# A nanobody against a Bacteroidota acyl-CoA thioesterase

Our target is an acyl-CoA thioesterase from Bacteroidota: MNYDTFTLNITVNSTHIDDMQHVNNVVYLQWVQEVALAHWNTVNEDIRKKYNWVALRHEIDYKSQGFVGDELIAQTWVHSFEGVKSIRMVQIIRTTDNKLLAEARSTWCLLNAANNRPTKVPDEIRNSIHAEV

Our starting nanobody, numbered sequentially along its chain: QVQLQESGGGLVQAGGSLRLSCAAAGRTSGIYTMGWFRQAPGKEREFVGTMVLSNGSTYYADSVKGRFIISRDNAKNTVYLQMNSLKPEDTAVYYCAASYVDRERGEPVYYWGQGTQVTVSS

The predicted pose of the binder on its target:
Amino acid sequence: MNYDTFTLNITVNSTHIDDMQHVNNVVYLQWVQEVALAHWNTVNEDIRKKYNWVALRHEIDYKSQGFVGDELIAQTWVHSFEGVKSIRMVQIIRTTDNKLLAEARSTWCLLNAANNRPTKVPDEIRNSIHAEV
Amino acid sequence: QVQLQESGGGLVQAGGSLRLSCAAAGRTSGIYTMGWFRQAPGKEREFVGTMVLSNGSTYYADSVKGRFIISRDNAKNTVYLQMNSLKPEDTAVYYCAASYVDRERGEPVYYWGQGTQVTVSS
């Protein structure tokens, strides 16, 4: 199944920068989580309220440095749903030169919101994020 | 997989205007930006401007800000470069570029058009 790509724009400012004048590596993880949440928030509220996601693992590769004033996109999609889990990809790309700054592969576990137990990813979630025609 | 076709280049006097077009065909669903680069003789290809297709945001090189404007048609498979107040230093081959993510390989790539010549005379 081919799932939607979701995109969030990011303008790098001084709050993102470390003492070395580059985007702090922890900020990339913040953006990975923000774009994932923003994508989830596009799902119908009646569906969303029944579930929570918890991160089990983030694997992040830092490819190139980002700087104040850079215009970036965070692009994300679900690679696969596997039982109670989803595998999500994120790429953070500078728009002016197409440079990949960071790439992440995240493992999320779906919980039933009522009892906080892992639950199999249902079709209503799968169908909410399928690829555009 | 993606084909880009530029048009609209030509000869124009300094101070004049031109509008370039770039049409995308093929497997266009993975394109996330469309924009323009240019290359003058003996120089490296340089960024001119780009549009993020999901929301229409545009970004420009400092050398063209305020003079060049990127727009698109309603079908979103064609982008335009309106070039105003042209100067002789704008003379170059202009290339349409589409940024594409290949989910299998995980790396962004550019697809390029063949280029169209813009010549600005004084």

All the structures and outcomes here are computed predictions, not assay results.

## CDR3 and its neighbours

Round one changes the binder's Val101 to Ser. This CDR3 valine only grazes the target's Gln75 and Gln91. The predicted consequence is that binding holds about level, so the starting design remains the current lead. Serine makes a hydrogen bond to Gln91, but perhaps that merely replaces one with water.

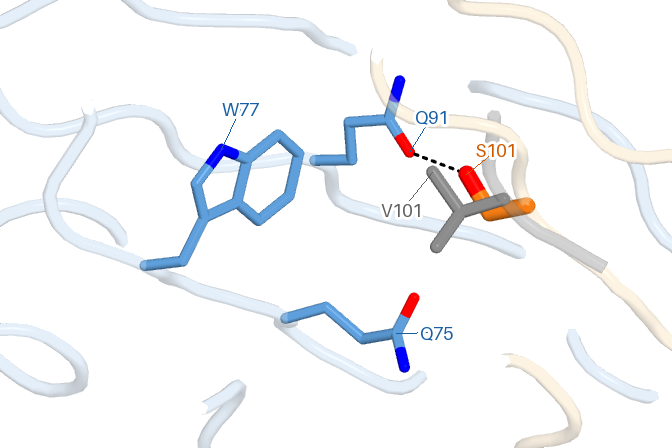
Val101 to Ser near the target's Gln75, Trp77 and Gln91, with the old side chain gray, the new one orange and target residues blue. The close-ups each come from a single predicted structure, whose polar contacts are dashed; the text goes by what most predictions agree on, which may be fewer bonds.

Round two changes Ser99 to Gly, in CDR3, where serine hydrogen-bonds to the target's Asn98. The computed result is tighter binding, and we carry Gly99 forward. Glycine hardly reaches Asn98, and the binder's Tyr32 loses its packing against the target's Gln75, so the contacts don't explain the gain. Possibly the loop benefits from extra room or backbone freedom.

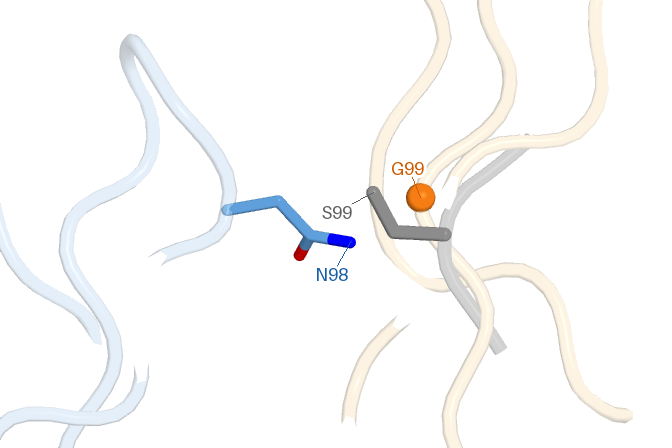
Ser99 to Gly beside the target's Asn98.

Round three pairs Ser57 to Asp, in CDR2, with Tyr110 to Ser, in CDR3. Ser57 hydrogen-bonds to the target's Asn9, while Tyr110 rests against Asp97 and Asn98 and bonds to the latter's backbone. In the model, the pair weakens binding, and we drop it. Asp57 still bonds to Asn9, and Ser110 bonds to Asn98 without the ring's packing. The binder's Tyr32 and Val101 gain packing on the target's Gln75 and Trp77, respectively. We can't tell which change costs us.

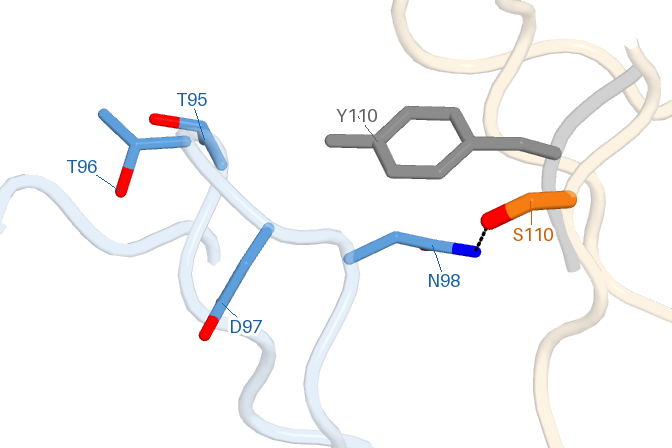
Tyr110 to Ser beside the target's Thr95, Thr96, Asp97 and Asn98.

Round four changes Gly99 to Leu, where glycine just brushes the target's Asn98. Against the current lead, the predicted advantage lies heavily with the lead. The variant yields no reliable bound structure. With glycine ahead of serine and leucine far behind, space here is probably tight.

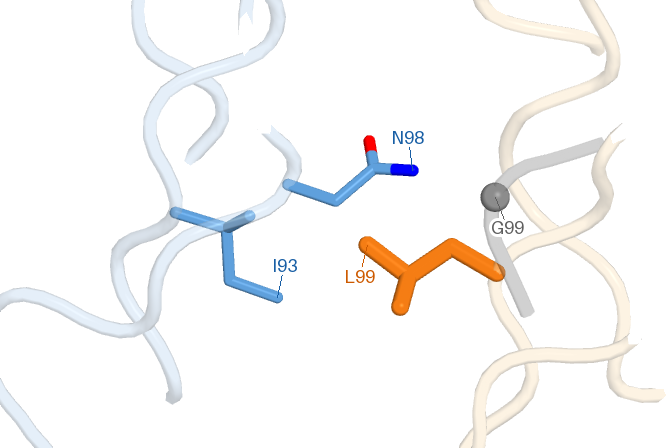
Gly99 to Leu near the target's Ile93 and Asn98.

## Around the target's Asn9 and Gln91

Round five combines Tyr59 to Lys, in CDR2, with Gly106 to Ala, in CDR3. Tyr59 lies against the target's Glu71, and Gly106 bonds through its backbone to Gln91. The predicted consequence is that binding worsens sharply, so we keep neither. No dependable binding arrangement emerges. Lysine might seem a natural partner for glutamate, but it gives up a flat packing surface, and we can't separate its effect from alanine's.

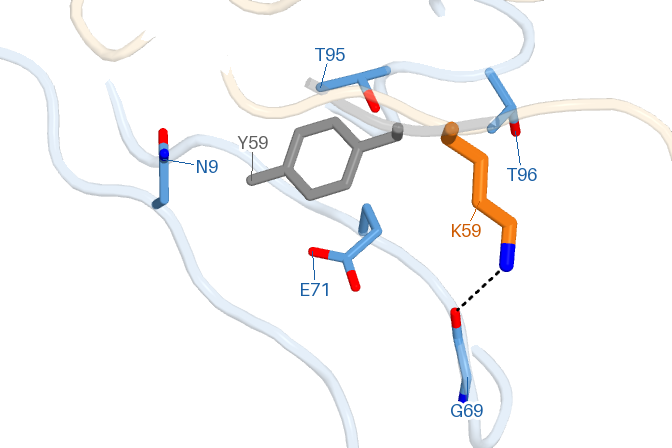
Tyr59 to Lys near the target's Asn9, Gly69, Glu71, Thr95 and Thr96.

Round six takes Asn55 to Ser, in CDR2, together with Gly106 to Ala. The original residues hydrogen-bond to the target's Asn9 and Gln91, respectively. Here we compute weaker binding, and the current lead stays. Ser55 preserves its bond, whereas Ala106 only skims Gln91. That lost backbone bond is a plausible cause, though this pair alone can't establish it.

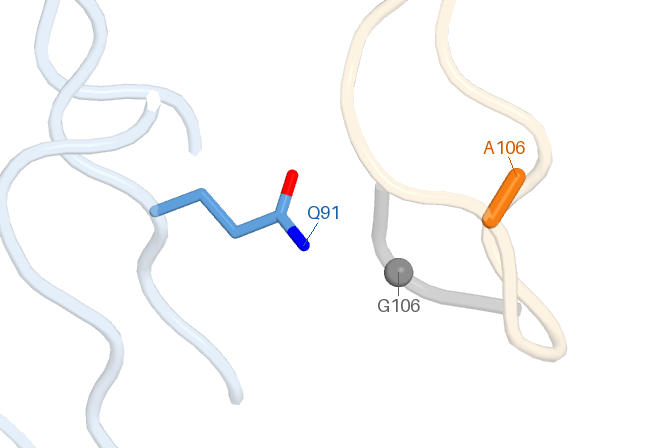
Gly106 to Ala beside the target's Gln91.

Round seven changes only Asn55 to Ser, again at the hydrogen bond to the target's Asn9. This is predicted to leave binding about as it is, and we retain Asn55. Serine's hydroxyl makes the bond, apparently standing in for the amide. That points to Ala106 as round six's liability, perhaps because even a methyl group disturbs the loop's approach to Gln91.

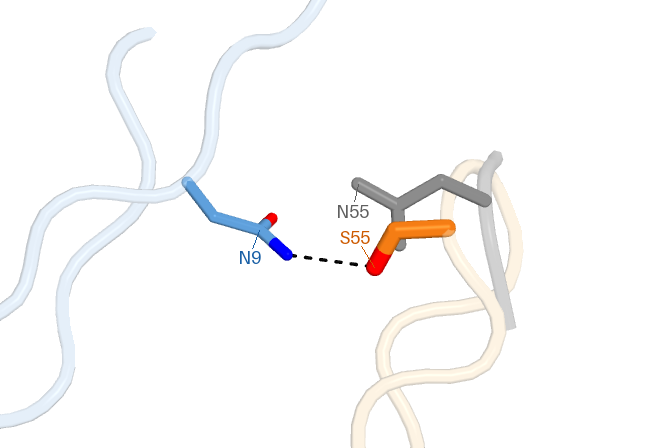
Asn55 to Ser beside the target's Asn9.

Round eight changes Gly106 to Thr and Glu107 to Trp, both in CDR3. Gly106 has its backbone bond to the target's Gln91, and Glu107 lightly touches Gln91 and Leu100. Comparing predicted binding, the current lead wins by a wide margin. The model can't place the variant with confidence. Crowding seems likely when two neighbours grow, but either could be responsible.

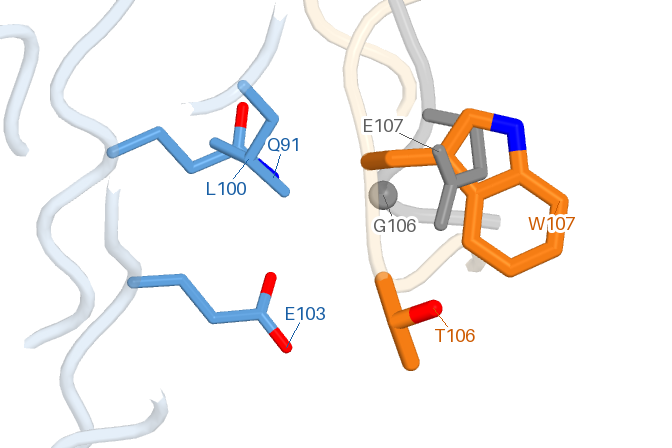
Gly106 to Thr and Glu107 to Trp near the target's Gln91, Leu100 and Glu103.

## CDR2 and the target's strands

Round nine changes Ser54 to Ala, where the CDR2 serine makes only glancing contact with the target's Thr7. For this change, the prediction is that binding improves, and Ala54 joins the current lead. Alanine packs against Thr7, and the binder's Tyr59 gains a hydrogen bond to the target's Asn9. A methyl group probably suits threonine's nonpolar side better than a hydroxyl does.

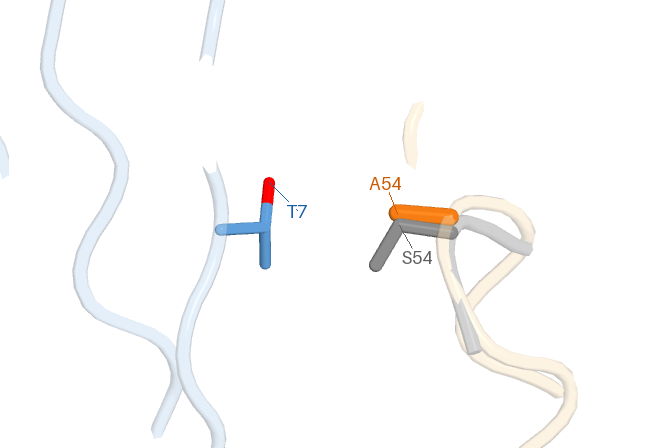
Ser54 to Ala beside the target's Thr7.

Round ten changes Asn55 to Ala, next door, at the residue bonded to the target's Asn9. The calculation gives much weaker binding, so Asn55 stays. Alanine scarcely meets Asn9, and both gains from round nine disappear: Ala54's packing and Tyr59's bond. Since serine was tolerated, a small hydrogen-bonding side chain seems to hold this loop in position.

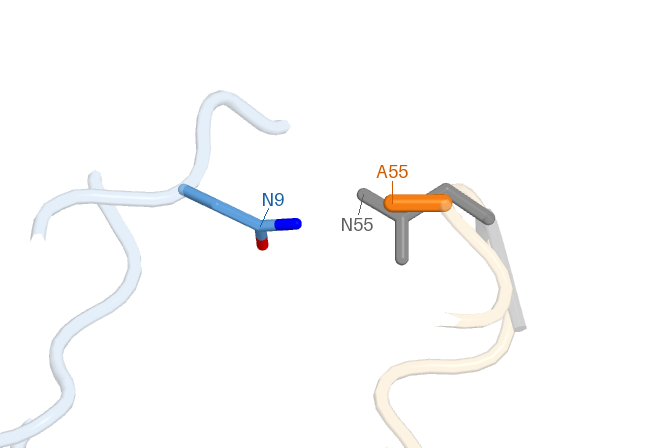
Asn55 to Ala beside the target's Asn9.

Round eleven joins Val52 to Ser, in CDR2, with Pro108 to His, in CDR3. Val52 sits against the target's Ile73, and Pro108 against Ile93, Asn98 and Leu100. Together they are predicted to weaken binding greatly, and we discard both. There is no trustworthy complex to inspect. Each puts a polar group against hydrophobic surface, so either could do the damage.

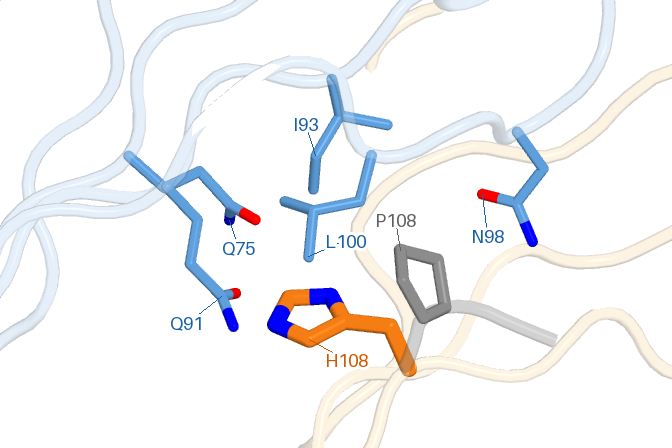
Pro108 to His, laid onto the earlier design's pose, near the target's Gln75, Gln91, Ile93, Asn98 and Leu100.

Round twelve changes Val52 to Trp, at that same contact with the target's Ile73. Between variant and current lead, predicted binding strongly favors the lead. Again the model finds no convincing placement. Tryptophan is hydrophobic too, but probably too large for the space valine fills.

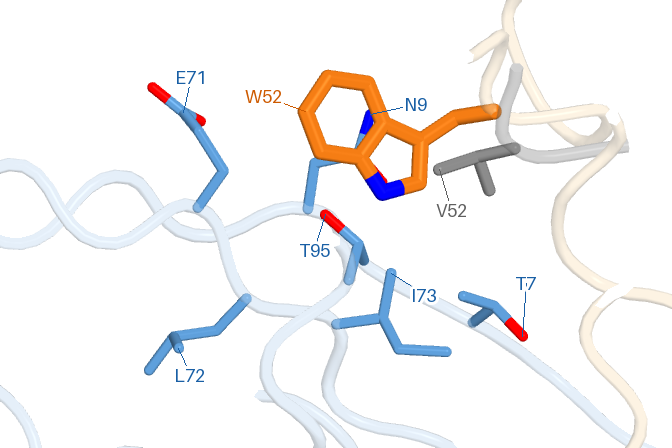
Val52 to Trp near the target's Thr7, Asn9, Glu71, Leu72, Ile73 and Thr95.

## Around the target's Ile93 and Asn98

Round thirteen changes Tyr110 to Arg. The tyrosine leans on the target's Asp97 and Asn98 and bonds to Asn98's backbone. The modelled consequence is that binding worsens greatly, and we keep the current lead. Arginine packs against Asp97 and bonds to its backbone, but forms no salt bridge and leaves Asn98 behind. Losing that partner may explain the drop.

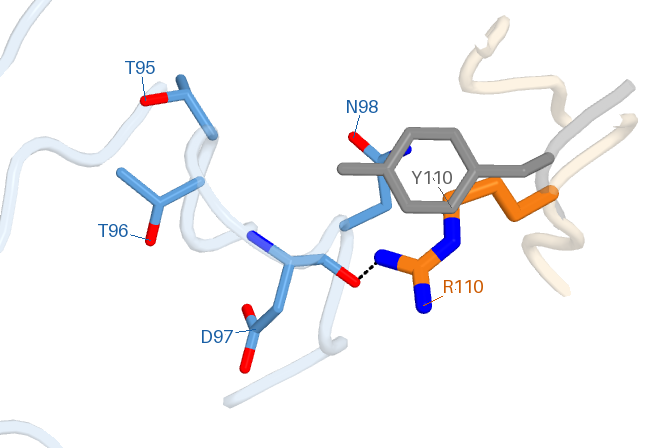
Tyr110 to Arg beside the target's Thr95, Thr96, Asp97 and Asn98.

Round fourteen combines Tyr32 to Phe, in CDR1, with Tyr110 to Ser. Tyr32 packs against the target's Ile73, Ile93 and Asn98, Tyr110 against Asp97 and Asn98, and both hydrogen-bond to Asn98. We compute much tighter binding, and carry both changes forward.

Phe32 loses the hydrogen bond but keeps the packing and adds the target's Gln75, while Ser110 bonds to Asn98. The binder's Val109 gives up its backbone bond to Asn98, Thr33 gains a bond there, and Glu107 forms a salt bridge with the target's Lys63. A less polar ring may settle better on the isoleucines. Ser110 also appeared in round three's unfavorable pair, but neither change is tested alone, so the credit goes to the combination.

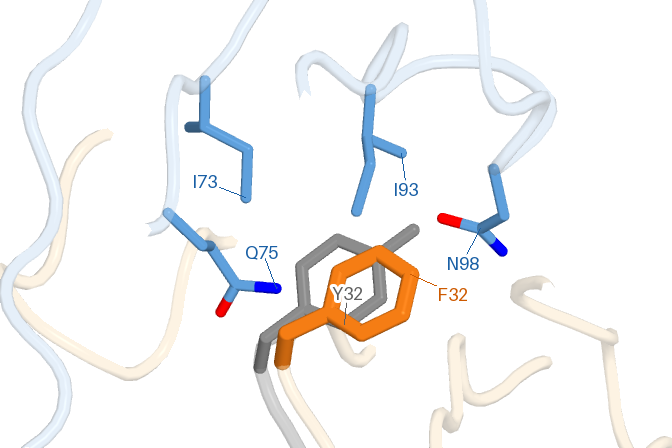
Tyr32 to Phe beside the target's Ile73, Gln75, Ile93 and Asn98.

Round fifteen pairs Asn55 to Tyr with Pro108 to Leu. Asn55 bonds to the target's Asn9, and Pro108 rests on Ile93 and Leu100. In the model, this weakens binding severely, and we keep neither. Tyr55 spreads across Thr7, Leu8 and Asn9, bonding to Thr7's backbone instead, while Leu108 retains proline's partners. Elsewhere, Phe32 loses the target's Gln75, Tyr59 loses Thr95, and Glu107's salt bridge breaks. Either larger residue may be shifting the whole binder.

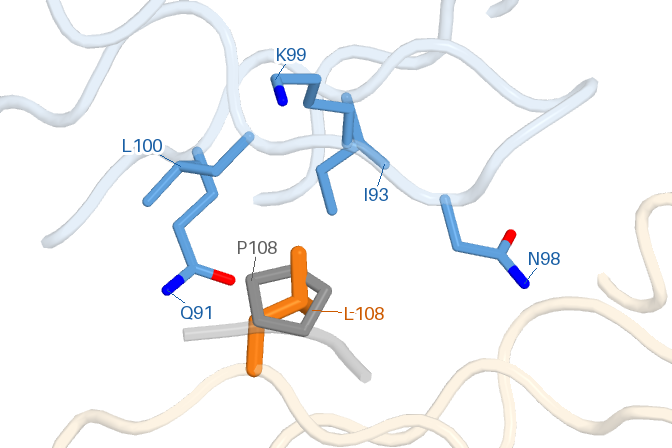
Pro108 to Leu near the target's Gln91, Ile93, Asn98, Lys99 and Leu100.

## What this target wants

The best design comes from round fourteen and carries Tyr32 to Phe, Ser54 to Ala, Ser99 to Gly and Tyr110 to Ser. Its interface is modelled confidently, and its predicted binding is far stronger than the starting design's.

Its sequence is: QVQLQESGGGLVQAGGSLRLSCAAAGRTSGIFTMGWFRQAPGKEREFVGTMVLANGSTYYADSVKGRFIISRDNAKNTVYLQMNSLKPEDTAVYYCAAGYVDRERGEPVSYWGQGTQVTVSS

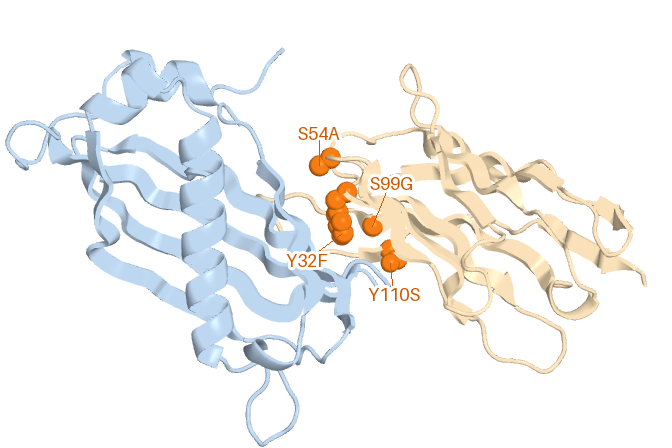
The final complex, with the target pale blue, the binder pale orange and side chains that differ from the start as orange spheres.

The predictions favor closely fitting nonpolar side chains on the target's strands: the binder's Phe32 over Ile73 and Ile93, Val52 on Ile73, Ala54 on Thr7, and Pro108 on Ile93 and Leu100.

They also favor polar partners for two target asparagines. Asn9 takes hydrogen bonds from the binder's Asn55, Ser57 and Tyr59, and serine looks able to serve at position 55. Asn98 takes them from Thr33 and Ser110. The binder's Glu107 pairs with the target's Lys63, and Arg103 reaches Tyr3, Thr5 and Trp77, though neither residue is varied alone.

Finally, the predictions favor glycine at binder positions 99 and 106. They argue against bulk at 52 or 99, arginine at 110, and removing the hydrogen-bonding group at 55. Replacing Tyr59 or Pro108 looks risky too, although that evidence comes only from paired changes.